# Mutating a minibinder against tRNA pseudouridine synthase B

Target sequence: MPPRGASPSGIILADKPAGPTSFAIVAAIRRRTGARTGHAGTLDPFATGLLLLLSGAATRLQARFVGLDKRYVTDIDLRATTTTGDPDGDDVEEHEAPSSDELAERLGQIRGEVELPIPAASAVKIAGERAYNLHRRGIVVEMPTRRMHVHELALESYEGGIARVELLVSSGTYIRSIAEILGGHCRTLRRTEIGPFAVEEADPETVILPEEALARLES

Starting binder sequence: GRLVVTIWADPEGRVHVKANQSLADLSPLSKRSLRHRLAVAELHLTSPRARRALRAGRRIIERLMQ

The predicted pose of the binder on its target:
Amino acid sequence: MPPRGASPSGIILADKPAGPTSFAIVAAIRRRTGARTGHAGTLDPFATGLLLLLSGAATRLQARFVGLDKRYVTDIDLRATTTTGDPDGDDVEEHEAPSSDELAERLGQIRGEVELPIPAASAVKIAGERAYNLHRRGIVVEMPTRRMHVHELALESYEGGIARVELLVSSGTYIRSIAEILGGHCRTLRRTEIGPFAVEEADPETVILPEEALARLES
Amino acid sequence: GRLVVTIWADPEGRVHVKANQSLADLSPLSKRSLRHRLAVAELHLTSPRARRALRAGRRIIERLMQ
Repeated sequence: MPPRGASPSGIILADKPAGPTSFAIVAAIRRRTGARTGHAGTLDPFATGLLLLLSGAATRLQARFVGLDKRYVTDIDLRATTTTGDPDGDDVEEHEAPSSDELAERLGQIRGEVELPIPAASAVKIAGERAYNLHRRGIVVEMPTRRMHVHELALESYEGGIARVELLVSSGTYIRSIAEILGGHCRTLRRTEIGPFAVEEADPETVILPEEALARLES
Repeated sequence: GRLVVTIWADPEGRVHVKANQSLADLSPLSKRSLRHRLAVAELHLTSPRARRALRAGRRIIERLMQ
């Protein structure tokens, strides 16, 4: 067993680039520090921005951080929806982008409490295709949803069918689902804040001590 | 929450739809999402029989959402 690193236990703020999984970032920090490493919320591979990592004994504090509100900036392409809600999916529906007035109406429908579909959870099950015809079991489409809160929403720009939107949302909110219900898909996605922590202060070489991190939650 | 829609064909080949909640009472956002998810499902089905049933089911679902 390699010796543990000399780094103190605490919180590490990382600015994830597009491409790697959040797991890859966690693994890199674990290798560098030699310490048990966890996280307080992942980002999709295409997304960028703030990851809050827990190092050493601080992994026991995960519950204090995982539920924090998150701030995102996203460019939503309103000319097409995709199978995944991100640039990696196949186009499902191509259409003319909404007018500015129509977009404003749609955005108004998502402010506050909203029931959002879960992106990876749509399932079509074909019962009865194995040994039976379709009349016995049929095609079942399930659309699980989760109640989320959109605390703040600002349209920063809208040109060429691409809307730049800033959102402050409750933990577990799927921005890709928001793009889908608006009639588009995420072209870009960046997490800029997790609770009191901002991506501008990210430095993977710096450990924020547990008492300092907890104090920021209580301020 | 979970919306469940079931689409099946009877022995005569007629297609039927059942949902666990009223489709007409869905919000405009929920109706948009359901249409999108059905379109995704159609793209991913490989059986011609299943695709035809889904398409017929989608037409019924549009009427039920009225």

The target is tRNA pseudouridine synthase B from Actinomycetota. Nothing here is assayed: structures and binding effects alike are computed predictions.

The 66-residue binder pairs its first strand with the backbone of target I139, V141, M143 and T145. Its first helix lies across target V92, V124, M143, E180 and I181. Throughout, residues numbered up to 66 are the binder's, and higher numbers are the target's. Each mutant is made from, and compared with, the incumbent, the best design so far.

## L43→R and A50→D

Binder L43, in the first helix, rests against target V92, while A50, in the second, grazes L134 and I139. Should both mutations be made, recognition of the target is predicted to improve, and this mutant becomes the incumbent.

R43 keeps the V92 contact and adds a hydrogen bond to the backbone of target D91. D50 forms a salt bridge with target R137. Either new polar contact could explain the gain.

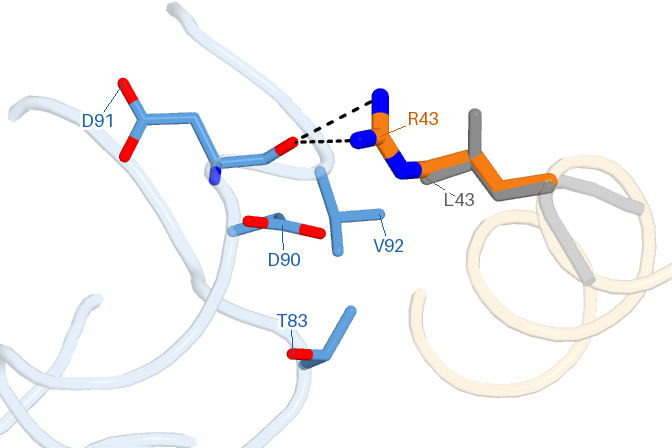
L43→R near target T83, D90, D91 and V92, with the old side chain gray, the new one orange and target residues blue. Only one of the repeated predictions is pictured each time, with dashes for its possible hydrogen bonds; a bond that most other predictions lack is treated as absent in the text.

## I7→L and R32→K

Binder I7 pairs with the backbone of target I139. R32, in the first helix, touches R106, I181 and L182 and hydrogen-bonds to the I181 backbone. These mutations are expected to lower affinity sharply.

No reliable bound structure emerges. Both swaps look conservative, but leucine branches differently and lysine lacks arginine's broad guanidinium group, so either might be responsible.

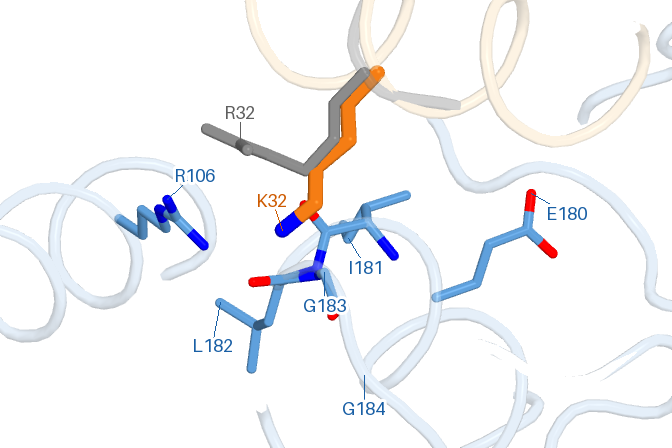
R32→K, laid onto the earlier design's pose, near target R106 and E180 through G184.

## H36→F and R37→E

In the first helix, binder H36 hydrogen-bonds to target T81 and touches V92 and E180. R37 bonds to the I118 backbone, lies against M143 and forms a salt bridge with E180. Following both mutations, predicted affinity decreases steeply relative to the incumbent.

The binder cannot be placed with confidence. Plausibly, glutamate is repelled by target E180, while phenylalanine cannot replace histidine's hydrogen bond.

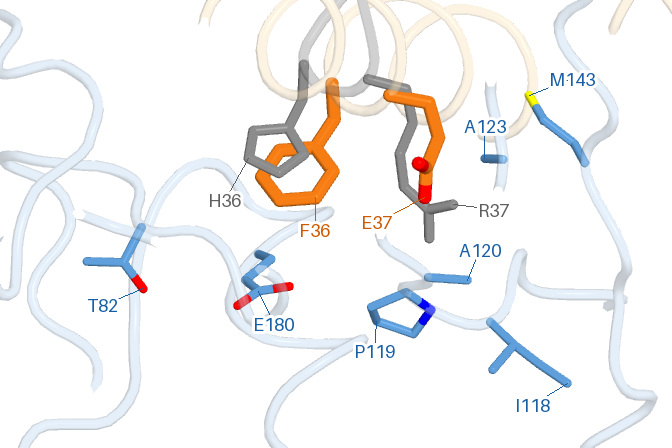
H36→F and R37→E among target T82, I118, M143 and E180.

## L29→S

The mutation shortens binder L29, a first-helix residue nestled against target Q109 and I181. The predicted effect on the binder's hold: looser.

Serine only brushes those residues, and binder R32 loses its packing against I181 and L182. A small polar side chain probably leaves this partly hydrophobic patch poorly covered.

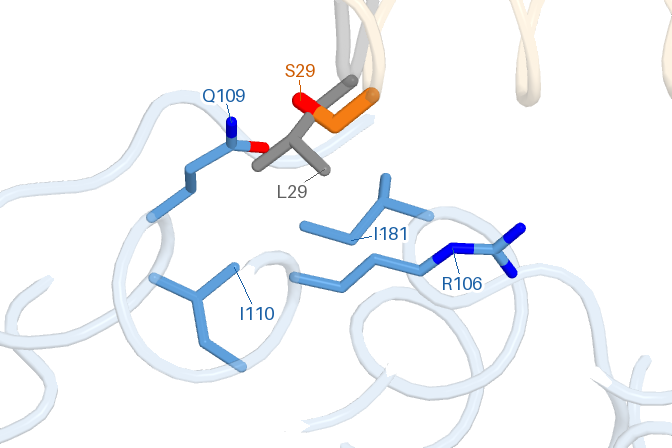
L29→S beside target R106, Q109, I110 and I181.

## R43→N

Binder R43 reaches the backbone of target D91 and lies along V92. Should it become asparagine, modelled recognition deteriorates.

N43 scarcely reaches either partner, and the salt bridge from binder R58 to target E93 disappears. Polarity alone seems insufficient here without arginine's length.

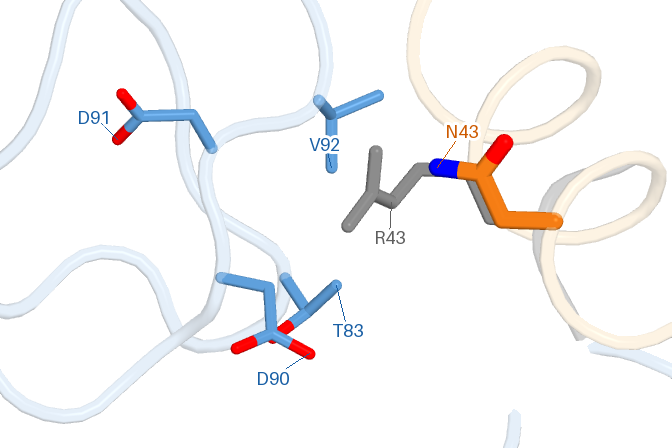
R43→N beside target T83, D90, D91 and V92.

## A53→T

Binder A53, in the second helix, sits just within reach of target I139. Threonine here is expected to leave affinity about intact, so the incumbent stays.

T53 settles against I139, and the backbone of binder G1 gains a hydrogen bond to target E115. Extra contacts do not always make a better design.

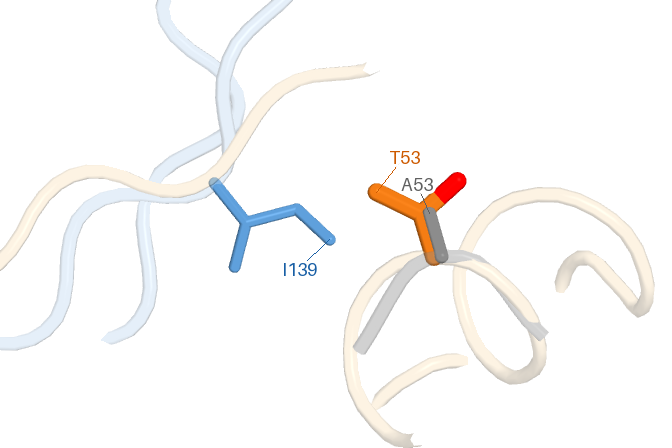
A53→T next to target I139.

## V5→W and L45→S

Binder V5 pairs with the backbone of target V141, and loop residue L45 leans on I139. With both mutations, computed affinity falls far below the incumbent's.

The bound arrangement is uncertain. Tryptophan may crowd the paired strands, and serine may give up useful hydrophobic contact.

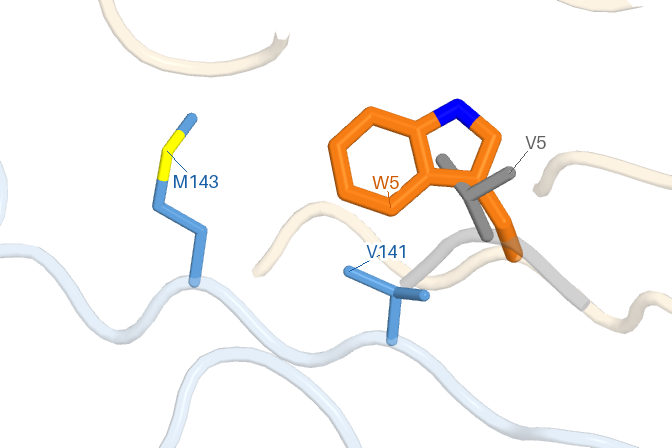
V5→W near target V141 and M143.

## V4→T and R37→Y

These mutations replace binder V4, which touches target E142 from the strand, and R37, the partner of I118, M143 and E180. The predicted hold is neither clearly tighter nor looser, and neither mutation is kept.

T4 makes only glancing contact. Y37 loses the salt bridge but retains the I118 backbone bond and spreads over P117, A120, A123 and V141 through M143. That broader packing may offset the losses, which include hydrogen bonds from binder G1 and S33.

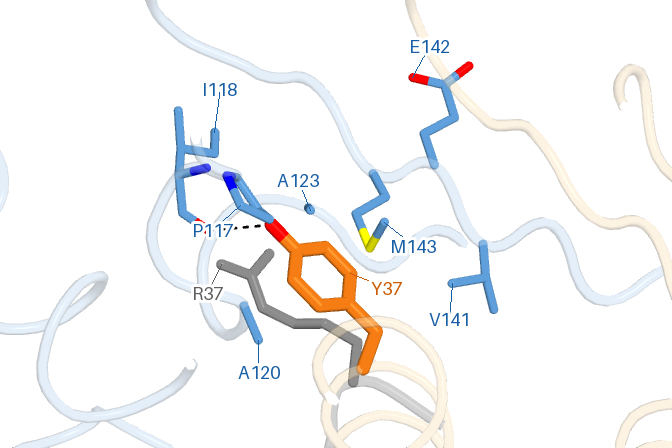
R37→Y among target P117, I118, A120, A123 and V141 through M143.

## V5→F

Binder V5 engages target V141 through backbone hydrogen bonding. Should phenylalanine replace it, recognition is predicted to deteriorate.

F5 preserves the pairing and adds packing against V141. Other contacts shift both ways, with binder R32, S33 and A39 losing packing against target L182, M143 and E93, respectively. A bulky ring may reseat the helix unfavorably, which would also fit the tryptophan-containing mutant.

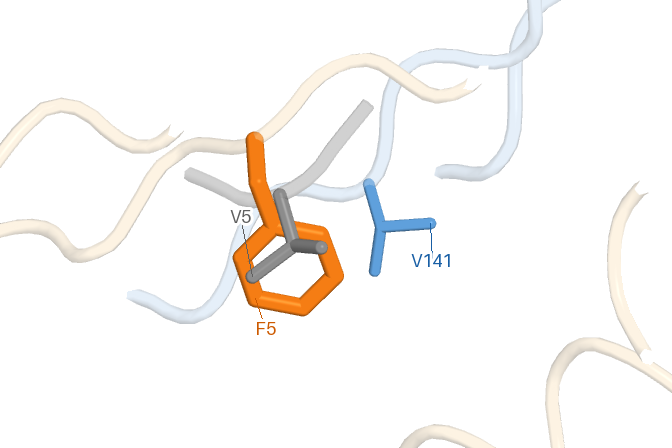
V5→F next to target V141.

## L3→R and R32→E

Binder L3 meets target M143 through both backbone pairing and packing, while R32 contacts R106, I181 and L182. Together, these mutations are expected to lower affinity greatly.

No dependable complex is predicted. Glutamate might seem a natural partner for target R106, but it cannot donate arginine's hydrogen bond to the I181 backbone. A charge at position 3 may also suit M143 poorly.

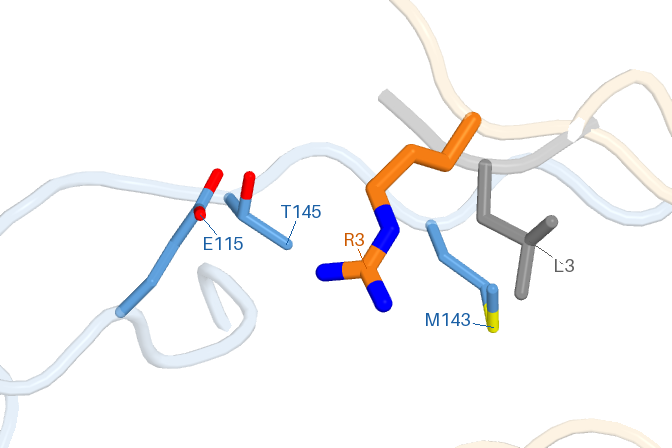
L3→R near target E115, M143 and T145.

## L3→F

Here binder L3, the strand partner of target M143, changes alone. Following its mutation to phenylalanine, predicted affinity is roughly maintained, and the incumbent stays.

F3 keeps both the backbone bond and the packing, suggesting that either hydrophobic shape will serve.

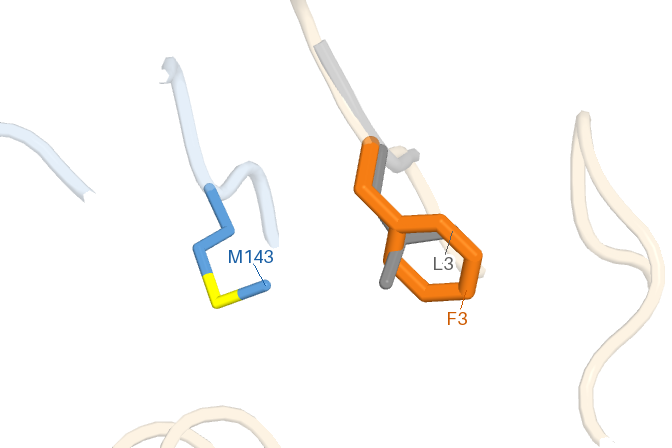
L3→F next to target M143.

## I7→Y and H36→K

These mutations alter binder I7, paired with target I139, and H36, seated among T81, V92 and E180. The modelled effect on the binder's hold: much looser.

There is no trustworthy structure to inspect. Both mutants lacking H36 fare badly, hinting that its compact polar ring matters, but each carries a second mutation.

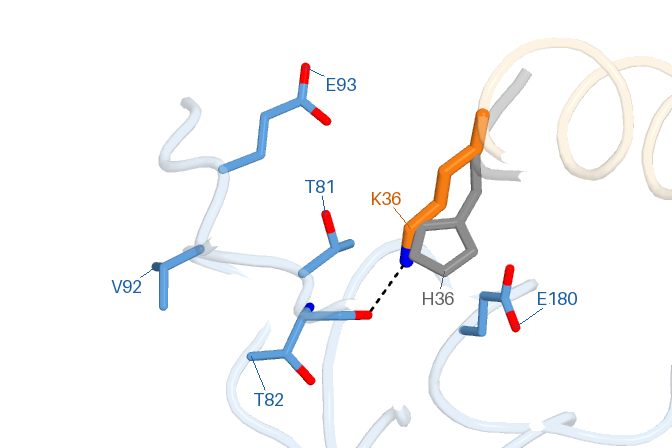
H36→K among target T81, T82, V92, E93 and E180.

## S30→N and S47→D

Binder S30, in the first helix, skims target M143, and loop residue S47 has no consistent partner. Should both change, predicted recognition improves, and the pair is carried forward.

N30 hydrogen-bonds to the backbone of target E115 and packs against M143, which binder S33 no longer does. D47 still lacks a steady contact. The longer reach at position 30 is the likelier explanation, although neither mutation is tested alone.

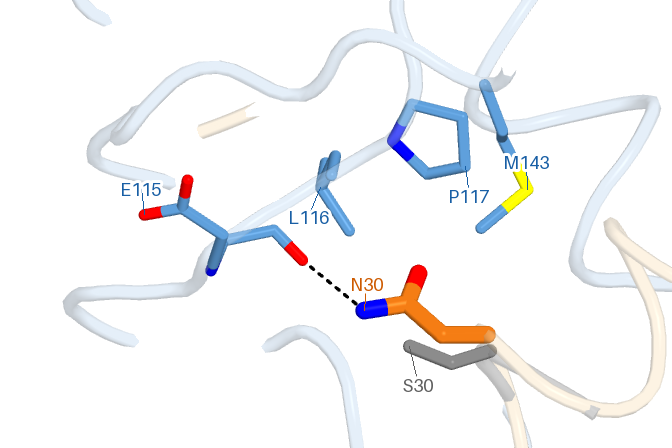
S30→N near target E115, L116, P117 and M143.

## V4→I and R37→H

Binder V4 rests on target E142, while R37 links I118, M143 and E180. These mutations are expected to lower affinity.

I4 only grazes the target strand. H37 touches M143 and hydrogen-bonds to E180, but lacks the salt bridge and the I118 bond. Arginine and tyrosine both reach that backbone, so histidine may be too short, though position 4 could contribute.

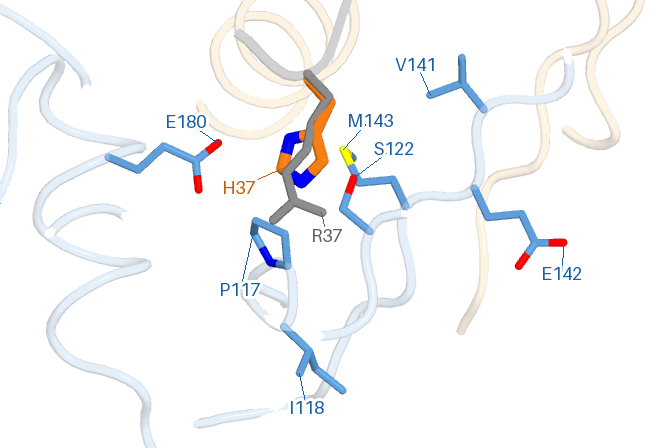
R37→H among target P117, I118, M143 and E180.

## N30→M

Binder N30 bonds to the backbone of target E115 and touches M143. Following mutation to methionine, computed affinity increases, making this mutant the incumbent.

M30 gives up the hydrogen bond and lies against E115, L116 and T145, while binder L34 gains contact with M143. A long, flexible nonpolar side chain apparently fits this surface better than a short amide.

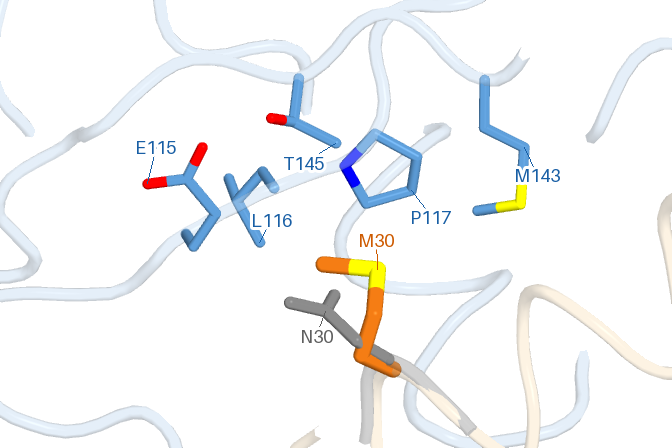
N30→M among target E115, L116, P117, M143 and T145.

## I7→M and D47→L

Binder I7 pairs with target I139, and in the current incumbent D47 forms a salt bridge with R137. With both mutated, the predicted hold is about as tight as before, so neither mutation is kept.

M7 preserves the pairing and adds packing against I139. L47 loses the salt bridge, while binder R49 gains contact with R137. The gains and losses may cancel.

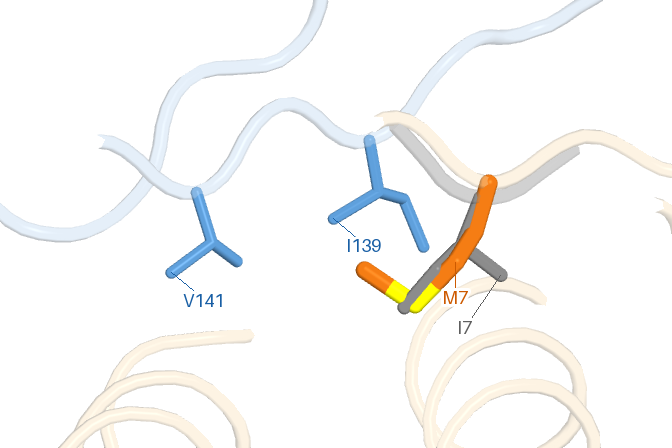
I7→M beside target I139 and V141.

## R2→I and S33→F

On the strand, binder R2 forms a salt bridge with target E142 and touches P144. In the first helix, S33 hydrogen-bonds to E180. Should both mutations be made, recognition is predicted to deteriorate severely.

I2 retains only the P144 contact. F33 presses against P117, M143, E180 and I181 without the hydrogen bond. Binder R37 also loses its I118 bond, and M30 and L38 lose packing against E115 and V141, respectively. The ring may wedge the helix away, although the lost salt bridge could matter too.

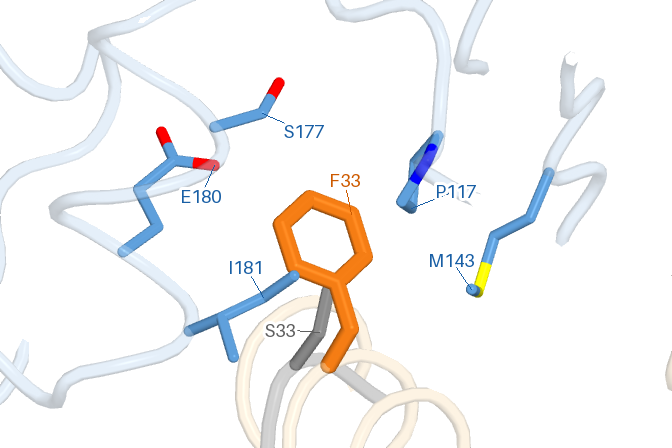
S33→F among target P117, M143, S177, E180 and I181.

## The best design and what this target wants

The best design carries L43→R, A50→D, S47→D and S30→M, the last by way of asparagine. It is predicted to bind far better than the start, with a confidently modelled interface.

Final binder sequence: GRLVVTIWADPEGRVHVKANQSLADLSPLMKRSLRHRLAVAERHLTDPRDRRALRAGRRIIERLMQ

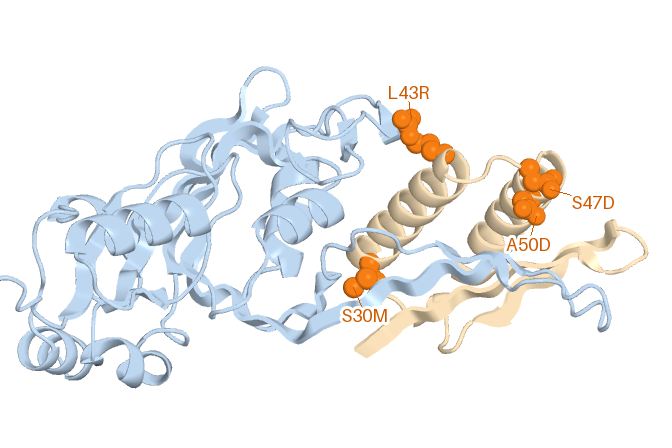
The whole final complex, with the target pale blue, the binder pale orange and side chains that differ from the start as orange spheres.

The predictions favor a binder strand paired with target I139 through T145, with leucine or phenylalanine at position 3 and compact valine at 5. Along the first helix, they favor hydrophobic L29 and M30, and a long arginine at 43 that reaches the target backbone.

Evidence from paired mutations is less direct, but supports keeping R2, R32, a small polar S33 and H36. Position 37 appears to need a side chain able to hydrogen-bond to the backbone of target I118, as arginine and tyrosine do. Aspartates at 47 and 50 complement target R137, although D47 seems replaceable.

The predictions argue against short polar residues at 29 and 43 and aromatic bulk at 5. More tentatively, they disfavor a charge at 3, a large ring at 33 and charge reversal at 32 or 37.